Editing a minibinder against a Weeksellaceae pyrophosphokinase

The target was 2-amino-4-hydroxy-6-hydroxymethyldihydropteridine pyrophosphokinase from Weeksellaceae: MSQHEATLLLGSNLGDRKINIEVALRRIETEVGVIIEKTDLIITDPVEFDSNNFFCNIAVLIKTQYSPKKLLNLLKTIEREMGRAKDTLIAGGYQDRIIDIDIVLYNGLRFYCKDLEIPHQKHMYERDFSRRLLDALIKHKKQ

The starting design was a 64-residue minibinder: NELERHIRKFMELVNKIIKENEEEEKEEDELIFIERTFFVDGQEITLTRTFILFKDGSAKILAQ

This is the structural model for those sequences.
């Protein structure tokens, strides 16, 4: 049975951010694969003009049987269902995301399709918090 | 050997993507690019595939 390693980055900036991440991780373990390693949760401030818009982020390493395309679809389903379960909060005609789940790495592949690029360009090359999480994940794996 | 193992794992993944397309309903055709770079005895080797997954469940490997 083939197993693949994928690095995921999760974020939440709405509601109880820690609980949202914990729920998403449980669904990943139930429906997607096995979590091998995870970082500590961090708090990130994406911009200084809105103090109520901070994120909680975590990176995880999983093993999964699914290809990158199928993995994306499963993760998108988790995101959608978690948003639907908490979609009673519509204020001013805008919506924040209860959970974002991004595929950052998959086996060391480069992979492109319509809605997916691996490695994830922004998390890999443009975002300092993502780099910190990815570096932390590597240290945990080496233990 | 190690090279054959890398090739086998790469082709298994390509075939899995194609098989998953046969089993799912799609609204449009999709272009897939996949590449893996690895080292064997200090030599860098790159395996690549580009293919179209058609919504009817078939696939076509694009020639270079």
């Amino acid at each position: 049975m083939s197993q693949h390693e994928a690095t995921l980055l999760l974020g939440s900036n709405l509601g109880d951010r820690k609980i949202n991440i914990e729920v998403a991780l449980r669904r990943i373990e139930t429906e997607v694969g096995v979590i091998i390693e995870k970082t500590d949760l961090i708090i990130t401030d994406p911009v200084e003009f809105d103090s109520n818009n901070f994120f909680c982020n975590i990176a995880v390493l999983i093993k999964t049987q699914y290809s990158p395309k199928k993995l994306l679809n499963l993760l998108k389903t988790i995101e959608r269902e978690m948003g639907r379960a908490k979609d009673t909060l519509i204020a001013g005609g805008y919506q924040d995301r209860i959970i974002d789940i991004d595929i950052v790495l998959y086996n060391g592949l480069r992979f492109y399709c319509k809605d997916l690029e691996i490695p994830h360009q922004k998390h890999m090359y443009e975002r300092d918090f993502s780099r910190r999480l990815l570096d932390a994940l590597i240290k945990h794996k080496k233990q | 050997n190690e090279l054959e193992r890398h090739i086998r794992k790469f082709m298994e993944l390509v075939n899995k993507i194609i098989k998953e397309n046969e089993e799912e309903e799609k609204e449009e055709d999709e272009l897939i690019f996949i590449e893996r770079t690895f080292f064997v005895d200090g030599q860098e080797i790159t395996l690549t595939r580009t293919f179209i997954l058609f919504k009817d469940g078939s696939a076509k490997i694009l020639a270079q």

The site comprised a target strand running from Arg110 to Cys113, the flanking loop residues Asn107 to Leu109 and Lys114, and a loop from Gln65 to Ser67 leading into a helix bearing Lys69, Lys70 and Asn73. The target's Ser2 and His4 also bordered it. The binder paired its first strand with that target strand and laid its first helix against Tyr66, Ser67 and Lys70. All structures and binding outcomes here were computed, and none was measured. Each round edited the best design so far, called the parent sequence.

Round 1 tested Glu12Met/Glu30Arg/Phe33Tyr/Glu35Lys, which scored far below the parent sequence in silico. The variant could not be placed reliably on the target. In the parent, the binder's strand residues Glu30 and Glu35 formed salt bridges with the target's Lys69 and Arg110, respectively. Reversing both charges probably turned attraction into repulsion, though the edits were not separated.

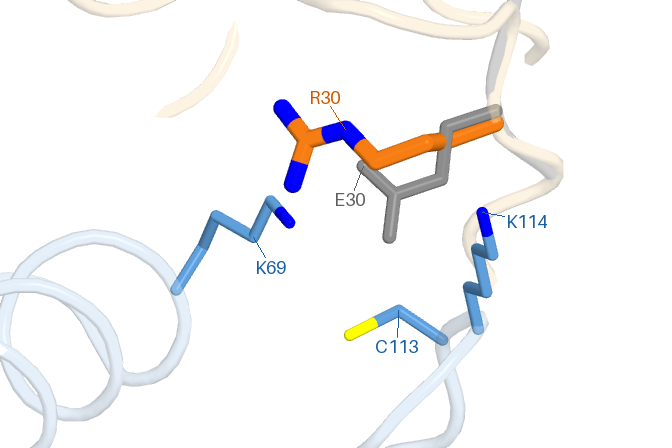
Glu30Arg, laid onto the parent's pose, near the target's Lys69, Cys113 and Lys114, with the old side chain gray, the new one orange and target residues blue. Here and below, any dashes link polar atoms that lie close in one sampled model; a bond that most other predictions lack is treated as absent in the text.

Round 2, Leu13Phe/Glu30Asp/Leu31Lys/Arg36Lys, was predicted to impair binding. No trustworthy complex emerged. The binder's Leu13 had rested against the target's Ser67, where a phenyl ring may have been too bulky, and Leu31Lys added positive charge to a strand facing a basic site. The edits at 30 and 36 conserved charge, but none of the four could be blamed or cleared.

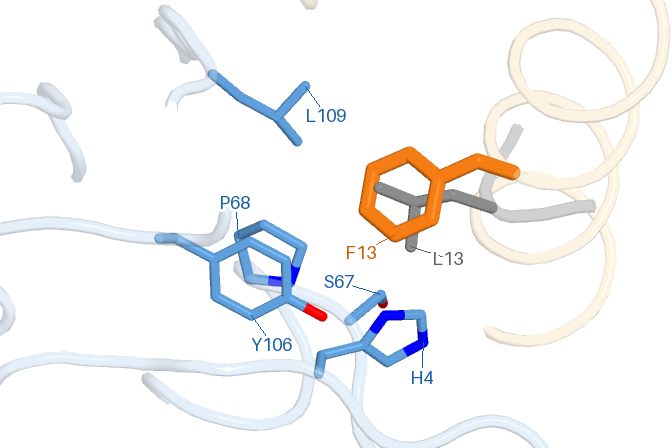
Leu13Phe with the target's His4, Ser67, Pro68, Tyr106 and Leu109.

In round 3, Phe33Leu left predicted binding about unchanged, and the parent was retained. This binder strand position kept its backbone hydrogen bond to the target's Tyr112 but lost its side-chain packing there, suggesting that the ring added little. A hydrogen bond from the binder's Glu12 to the target's Ser2 also disappeared.

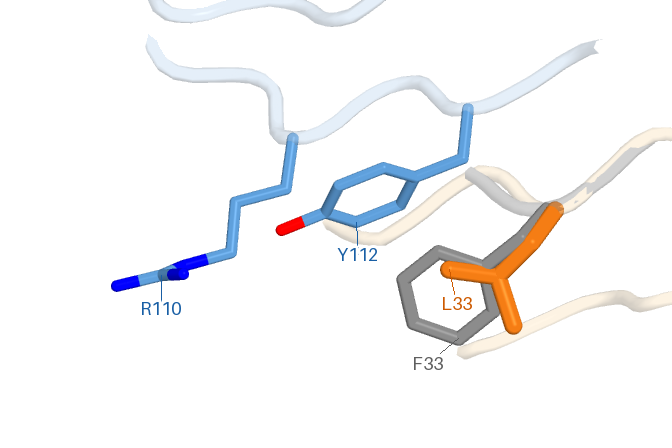
Phe33Leu beside the target's Arg110 and Tyr112.

Round 4 brought Glu24Asp, which scored level with the parent in silico and was not kept. The shorter acid, in the loop after the binder's first helix, still formed a salt bridge with the target's Lys70. The Glu12 bond to Ser2 again vanished at no evident cost.

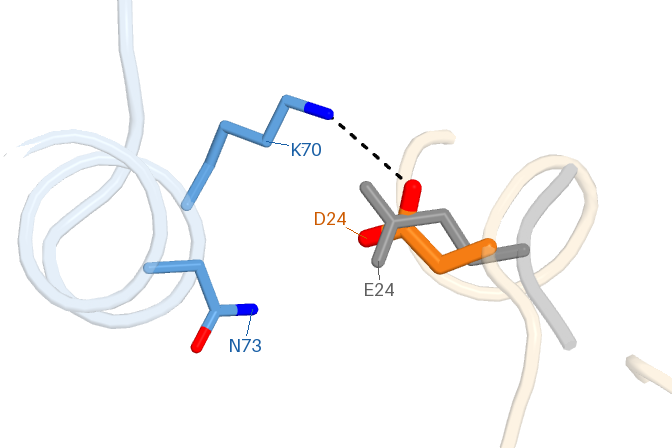
Glu24Asp with the target's Lys70 and Asn73.

Leu13Lys/Glu20Phe/Glu35Met/Arg36Tyr, in round 5, underperformed severely in silico. Its position on the target was unresolved. The edits removed the acid that the binder's Glu20 offered to the target's Ser67 and Lys70, and the acid that Glu35 offered to Arg110. They also put a charge where Leu13 had touched Ser67 and a ring where Arg36 had touched Leu109. Any of these could have contributed.

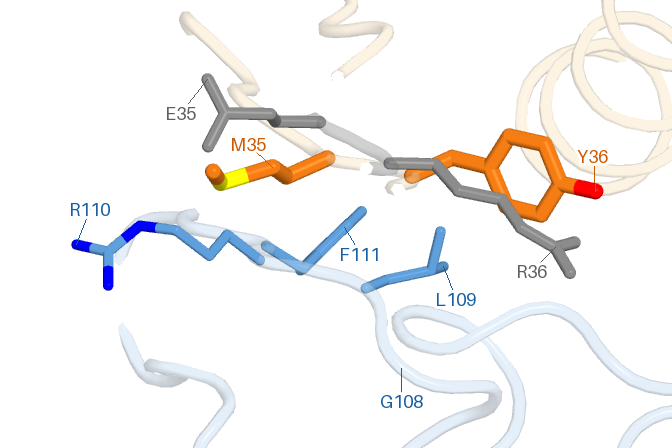
Glu35Met/Arg36Tyr, laid onto the parent's pose, beside the target's Gly108, Leu109, Arg110 and Phe111.

Round 6 tested Glu20Arg, and it was predicted to impair binding greatly. No dependable binding arrangement was found. From the binder's first helix, Glu20 had hydrogen-bonded to the target's Ser67 and lain against Lys70. A carboxylate suits a hydroxyl donor next to lysines, whereas arginine is a longer, positively charged donor. This single edit suggested that the binder depended on an acid here.

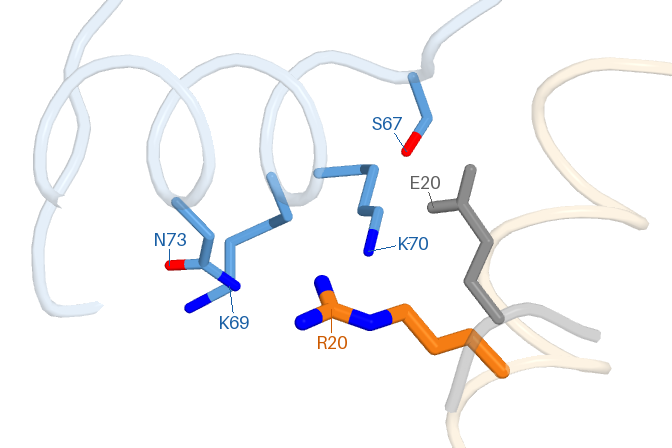
Glu20Arg among the target's Ser67, Lys69, Lys70 and Asn73.

With Phe33Val in round 7, predicted binding held steady and the parent stayed. Like leucine, valine preserved the backbone hydrogen bond to the target's Tyr112 while giving up the packing against it. Strand pairing uses main-chain atoms, which plausibly explained the tolerance.

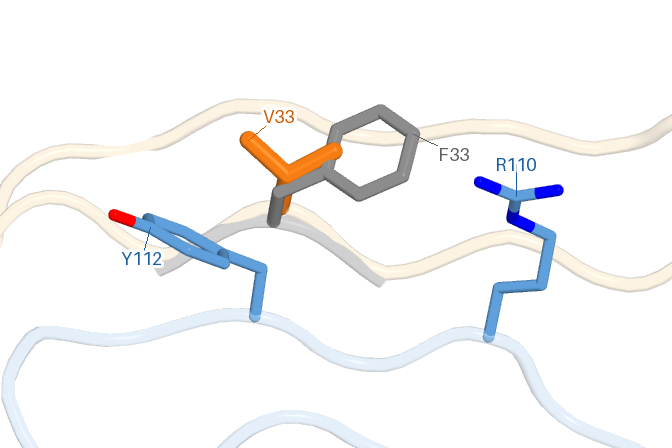
Phe33Val next to the target's Arg110 and Tyr112.

Round 8 combined Glu20Arg/Glu28Val/Leu31Pro/Phe33Leu and scored far below the parent computationally. The binding geometry was left uncertain. Glu20Arg had been damaging alone and could have sufficed, whereas Phe33Leu had been neutral. In addition, the binder's loop lost the acid that bridged Glu28 to the target's Lys114, and proline, which lacks a backbone NH, may have distorted the binder's strand.

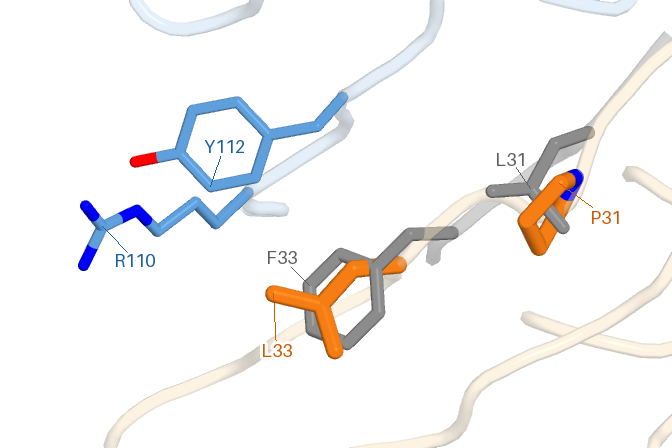
Leu31Pro/Phe33Leu with the target's Arg110 and Tyr112.

In round 9, Lys16Gln/Glu20Asn/Glu24Thr/Glu35Tyr underperformed by a wide margin in silico. There was no credible complex to inspect. The binder's Lys16 had leaned on the target's Tyr66, while the other edits neutralized acids facing Lys70 and Arg110. Lost charge complementarity was a reasonable explanation, but individual effects were unknown.

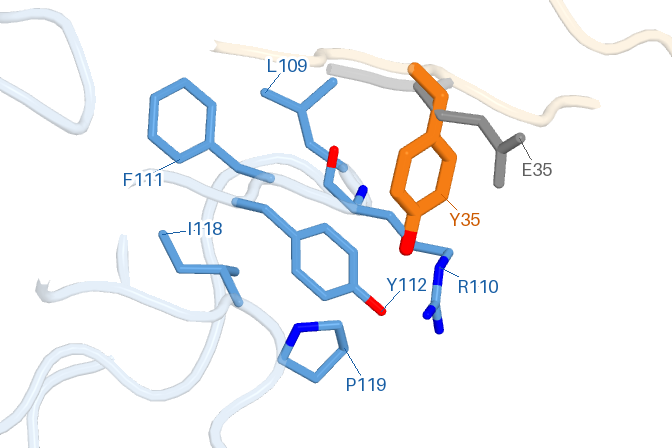
Glu35Tyr, laid onto the parent's pose, with the target's Leu109 to Tyr112, Ile118 and Pro119.

Round 10 tried Ile32Val, which outperformed the parent in silico and became the new parent sequence. Isoleucine on the binder's strand had contacted the target's Phe111 and Cys113, while valine, one carbon smaller, retained only Phe111. The binder's Ile17 now reached Phe111 too, and the Glu12 bond to Ser2 was lost. Trimming the side chain may have let helix and strand settle more closely around the target's ring.

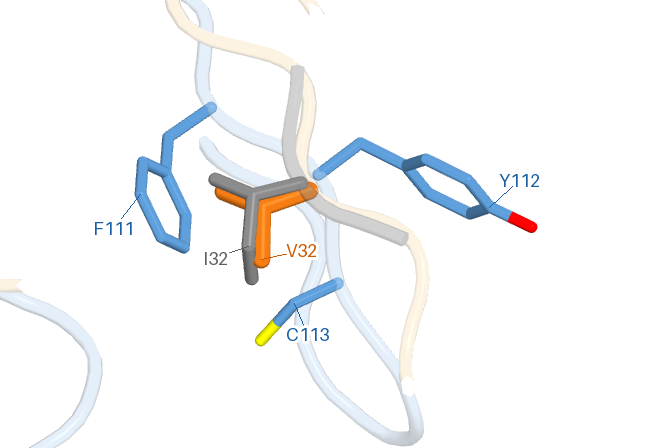
Ile32Val against the target's Phe111, Tyr112 and Cys113.

Leu53Arg followed in round 11 and was predicted to impair binding severely. The variant could not be docked with any certainty. Leu53, on the binder's second strand, had lain against the target's Lys69. Lysine's hydrocarbon stem makes a good partner for leucine, but arginine would bring a like charge toward its tip. Repulsion was a likely cause, though disturbed packing within the binder was also possible.

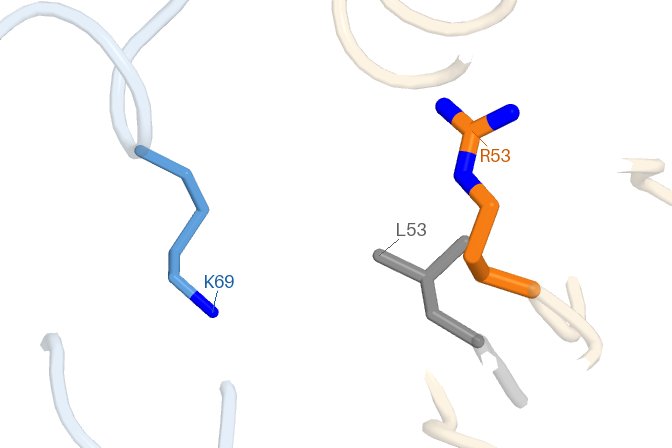
Leu53Arg near the target's Lys69.

Round 12, Phe33Tyr, made no appreciable difference to predicted binding and was not carried forward. Tyrosine kept both the backbone hydrogen bond and the packing with the target's Tyr112. The added hydroxyl showed no new partner on the target.

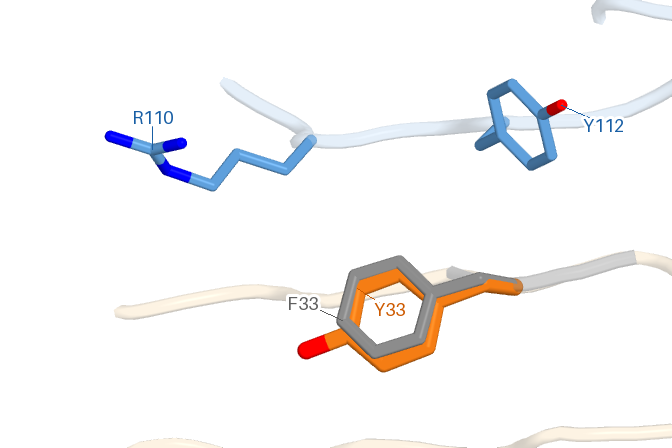
Phe33Tyr alongside the target's Arg110 and Tyr112.

In round 13, Glu24Gln matched the parent in silico, so the parent stood. The binder's Glu24 had by now been making a hydrogen bond to the target's Asn73 as well as its salt bridge to Lys70. Glutamine lost both and only grazed Lys69 and Asn73. These loop contacts appeared dispensable, perhaps because exposed polar groups are nearly as well satisfied by water.

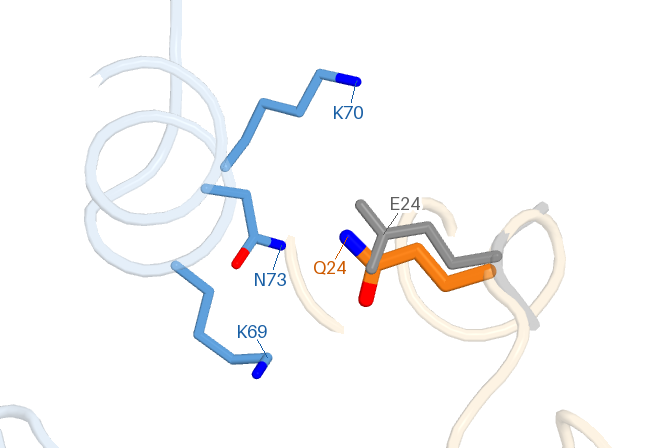
Glu24Gln with the target's Lys69, Lys70 and Asn73.

Round 14 tested Glu12Ala/Glu24Val/Glu28Met/Glu35Gln, whose computed binding scored far below the parent's. No convincing bound structure was obtained. The binder's Glu12 had only brushed the target's Ser2, and the charge at 24 had just seemed optional. Suspicion therefore fell on the acids at 28 and 35, which had paired with the target's Lys114 and Arg110, or on the cumulative loss of negative charge.

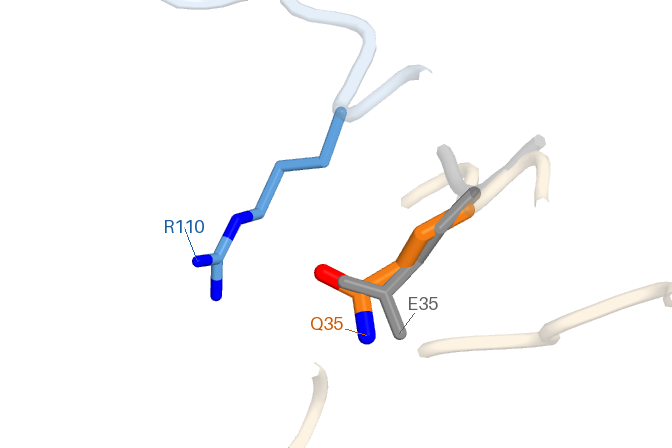
Glu35Gln facing the target's Arg110.

Glu30Asp, in round 15, was predicted to improve binding and was adopted into the parent sequence. On the binder's strand, aspartate kept the salt bridge to the target's Lys69 and the hydrogen bond to the backbone of Lys114, but no longer touched Cys113. Elsewhere, the binder's Glu24 came to rest against Lys70, and its Lys26 was no longer close to the like-charged Lys69. The shorter acid may have seated the neighboring loop more favorably. This also suggested that the setback in round 2 came from the accompanying edits, although the parent had since changed.

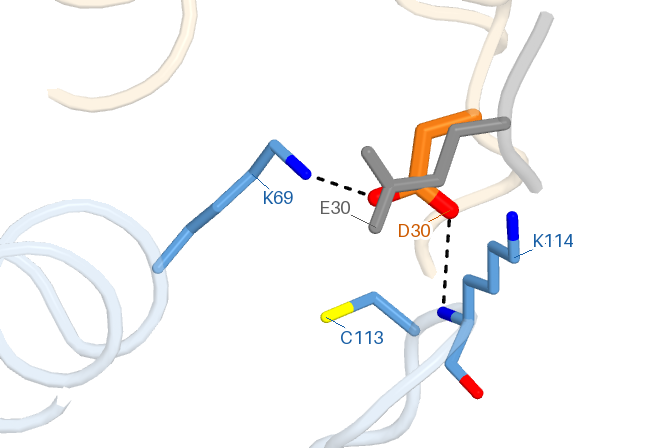
Glu30Asp with the target's Lys69, Cys113 and Lys114.

Round 16 tested Lys16Gln/Phe33Tyr/Ile34Val/Arg36Lys, which outperformed the parent in silico, and all four edits were kept. On the binder's helix, Lys16 had by then only skimmed the target's Gln65 and Ser67. Gln16, whose amide can both donate and accept, hydrogen-bonded to His4 and the backbone of Gln65 and nestled against Ser67. On the binder's strand, Lys36 kept the contact with the target's Leu109 and added a hydrogen bond to the backbone of Asn107. Tyr33 and Val34 preserved their predecessors' contacts, while Glu24 lost its packing against Lys70. The new hydrogen bonds were a plausible source of the gain, but neither Lys16Gln nor Arg36Lys was tested alone, and both had appeared in poorer combinations.

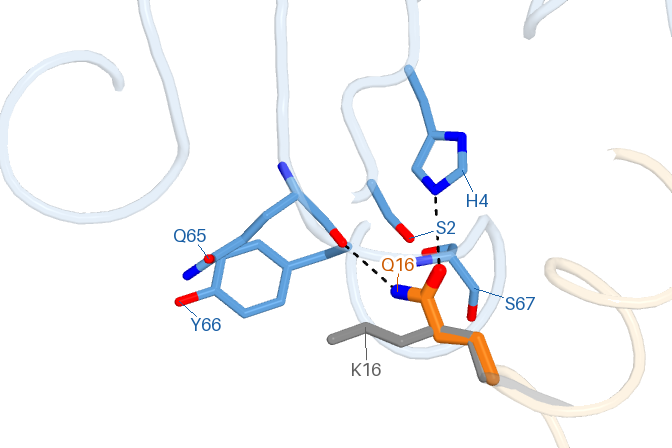
Lys16Gln with the target's Ser2, His4, Gln65, Tyr66 and Ser67.

The best design overall carried Lys16Gln/Glu30Asp/Ile32Val/Phe33Tyr/Ile34Val/Arg36Lys. It scored far above the starting design in silico, and its interface was predicted with confidence.

Its sequence was: NELERHIRKFMELVNQIIKENEEEEKEEDDLVYVEKTFFVDGQEITLTRTFILFKDGSAKILAQ

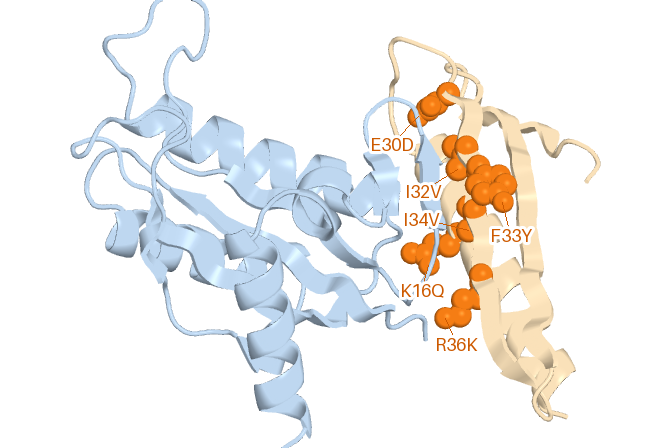
The final complex, with the target pale blue, the binder pale orange and side chains that differ from the start as orange spheres.

For this target, the predictions favored a binder strand paired through the backbone at positions 33 and 35 with the target's Tyr112 and Arg110, supported by acids facing the basic residues of the site. The preferred acids were glutamate at binder position 20, toward Ser67 and Lys70, and aspartate at 30, toward Lys69. Glu28 and Glu35, paired with Lys114 and Arg110, also looked worth keeping, though they were only ever replaced alongside other edits.

The predictions also favored modest aliphatic side chains: valine at binder position 32 against the target's Phe111, valine or isoleucine at 34 against Leu109 and Phe111, leucine at 53 against Lys69 and, less certainly, leucine at 13 against Ser67. Glutamine at 16 and lysine at 36 supplied hydrogen bonds as part of a favorable set. Position 33 accepted aromatic or aliphatic residues, and 24 accepted either acid or glutamine. The clearest things to avoid, by these predictions, were arginine at 20 or 53, beside the target's lysines, and the removal of several interface acids at once.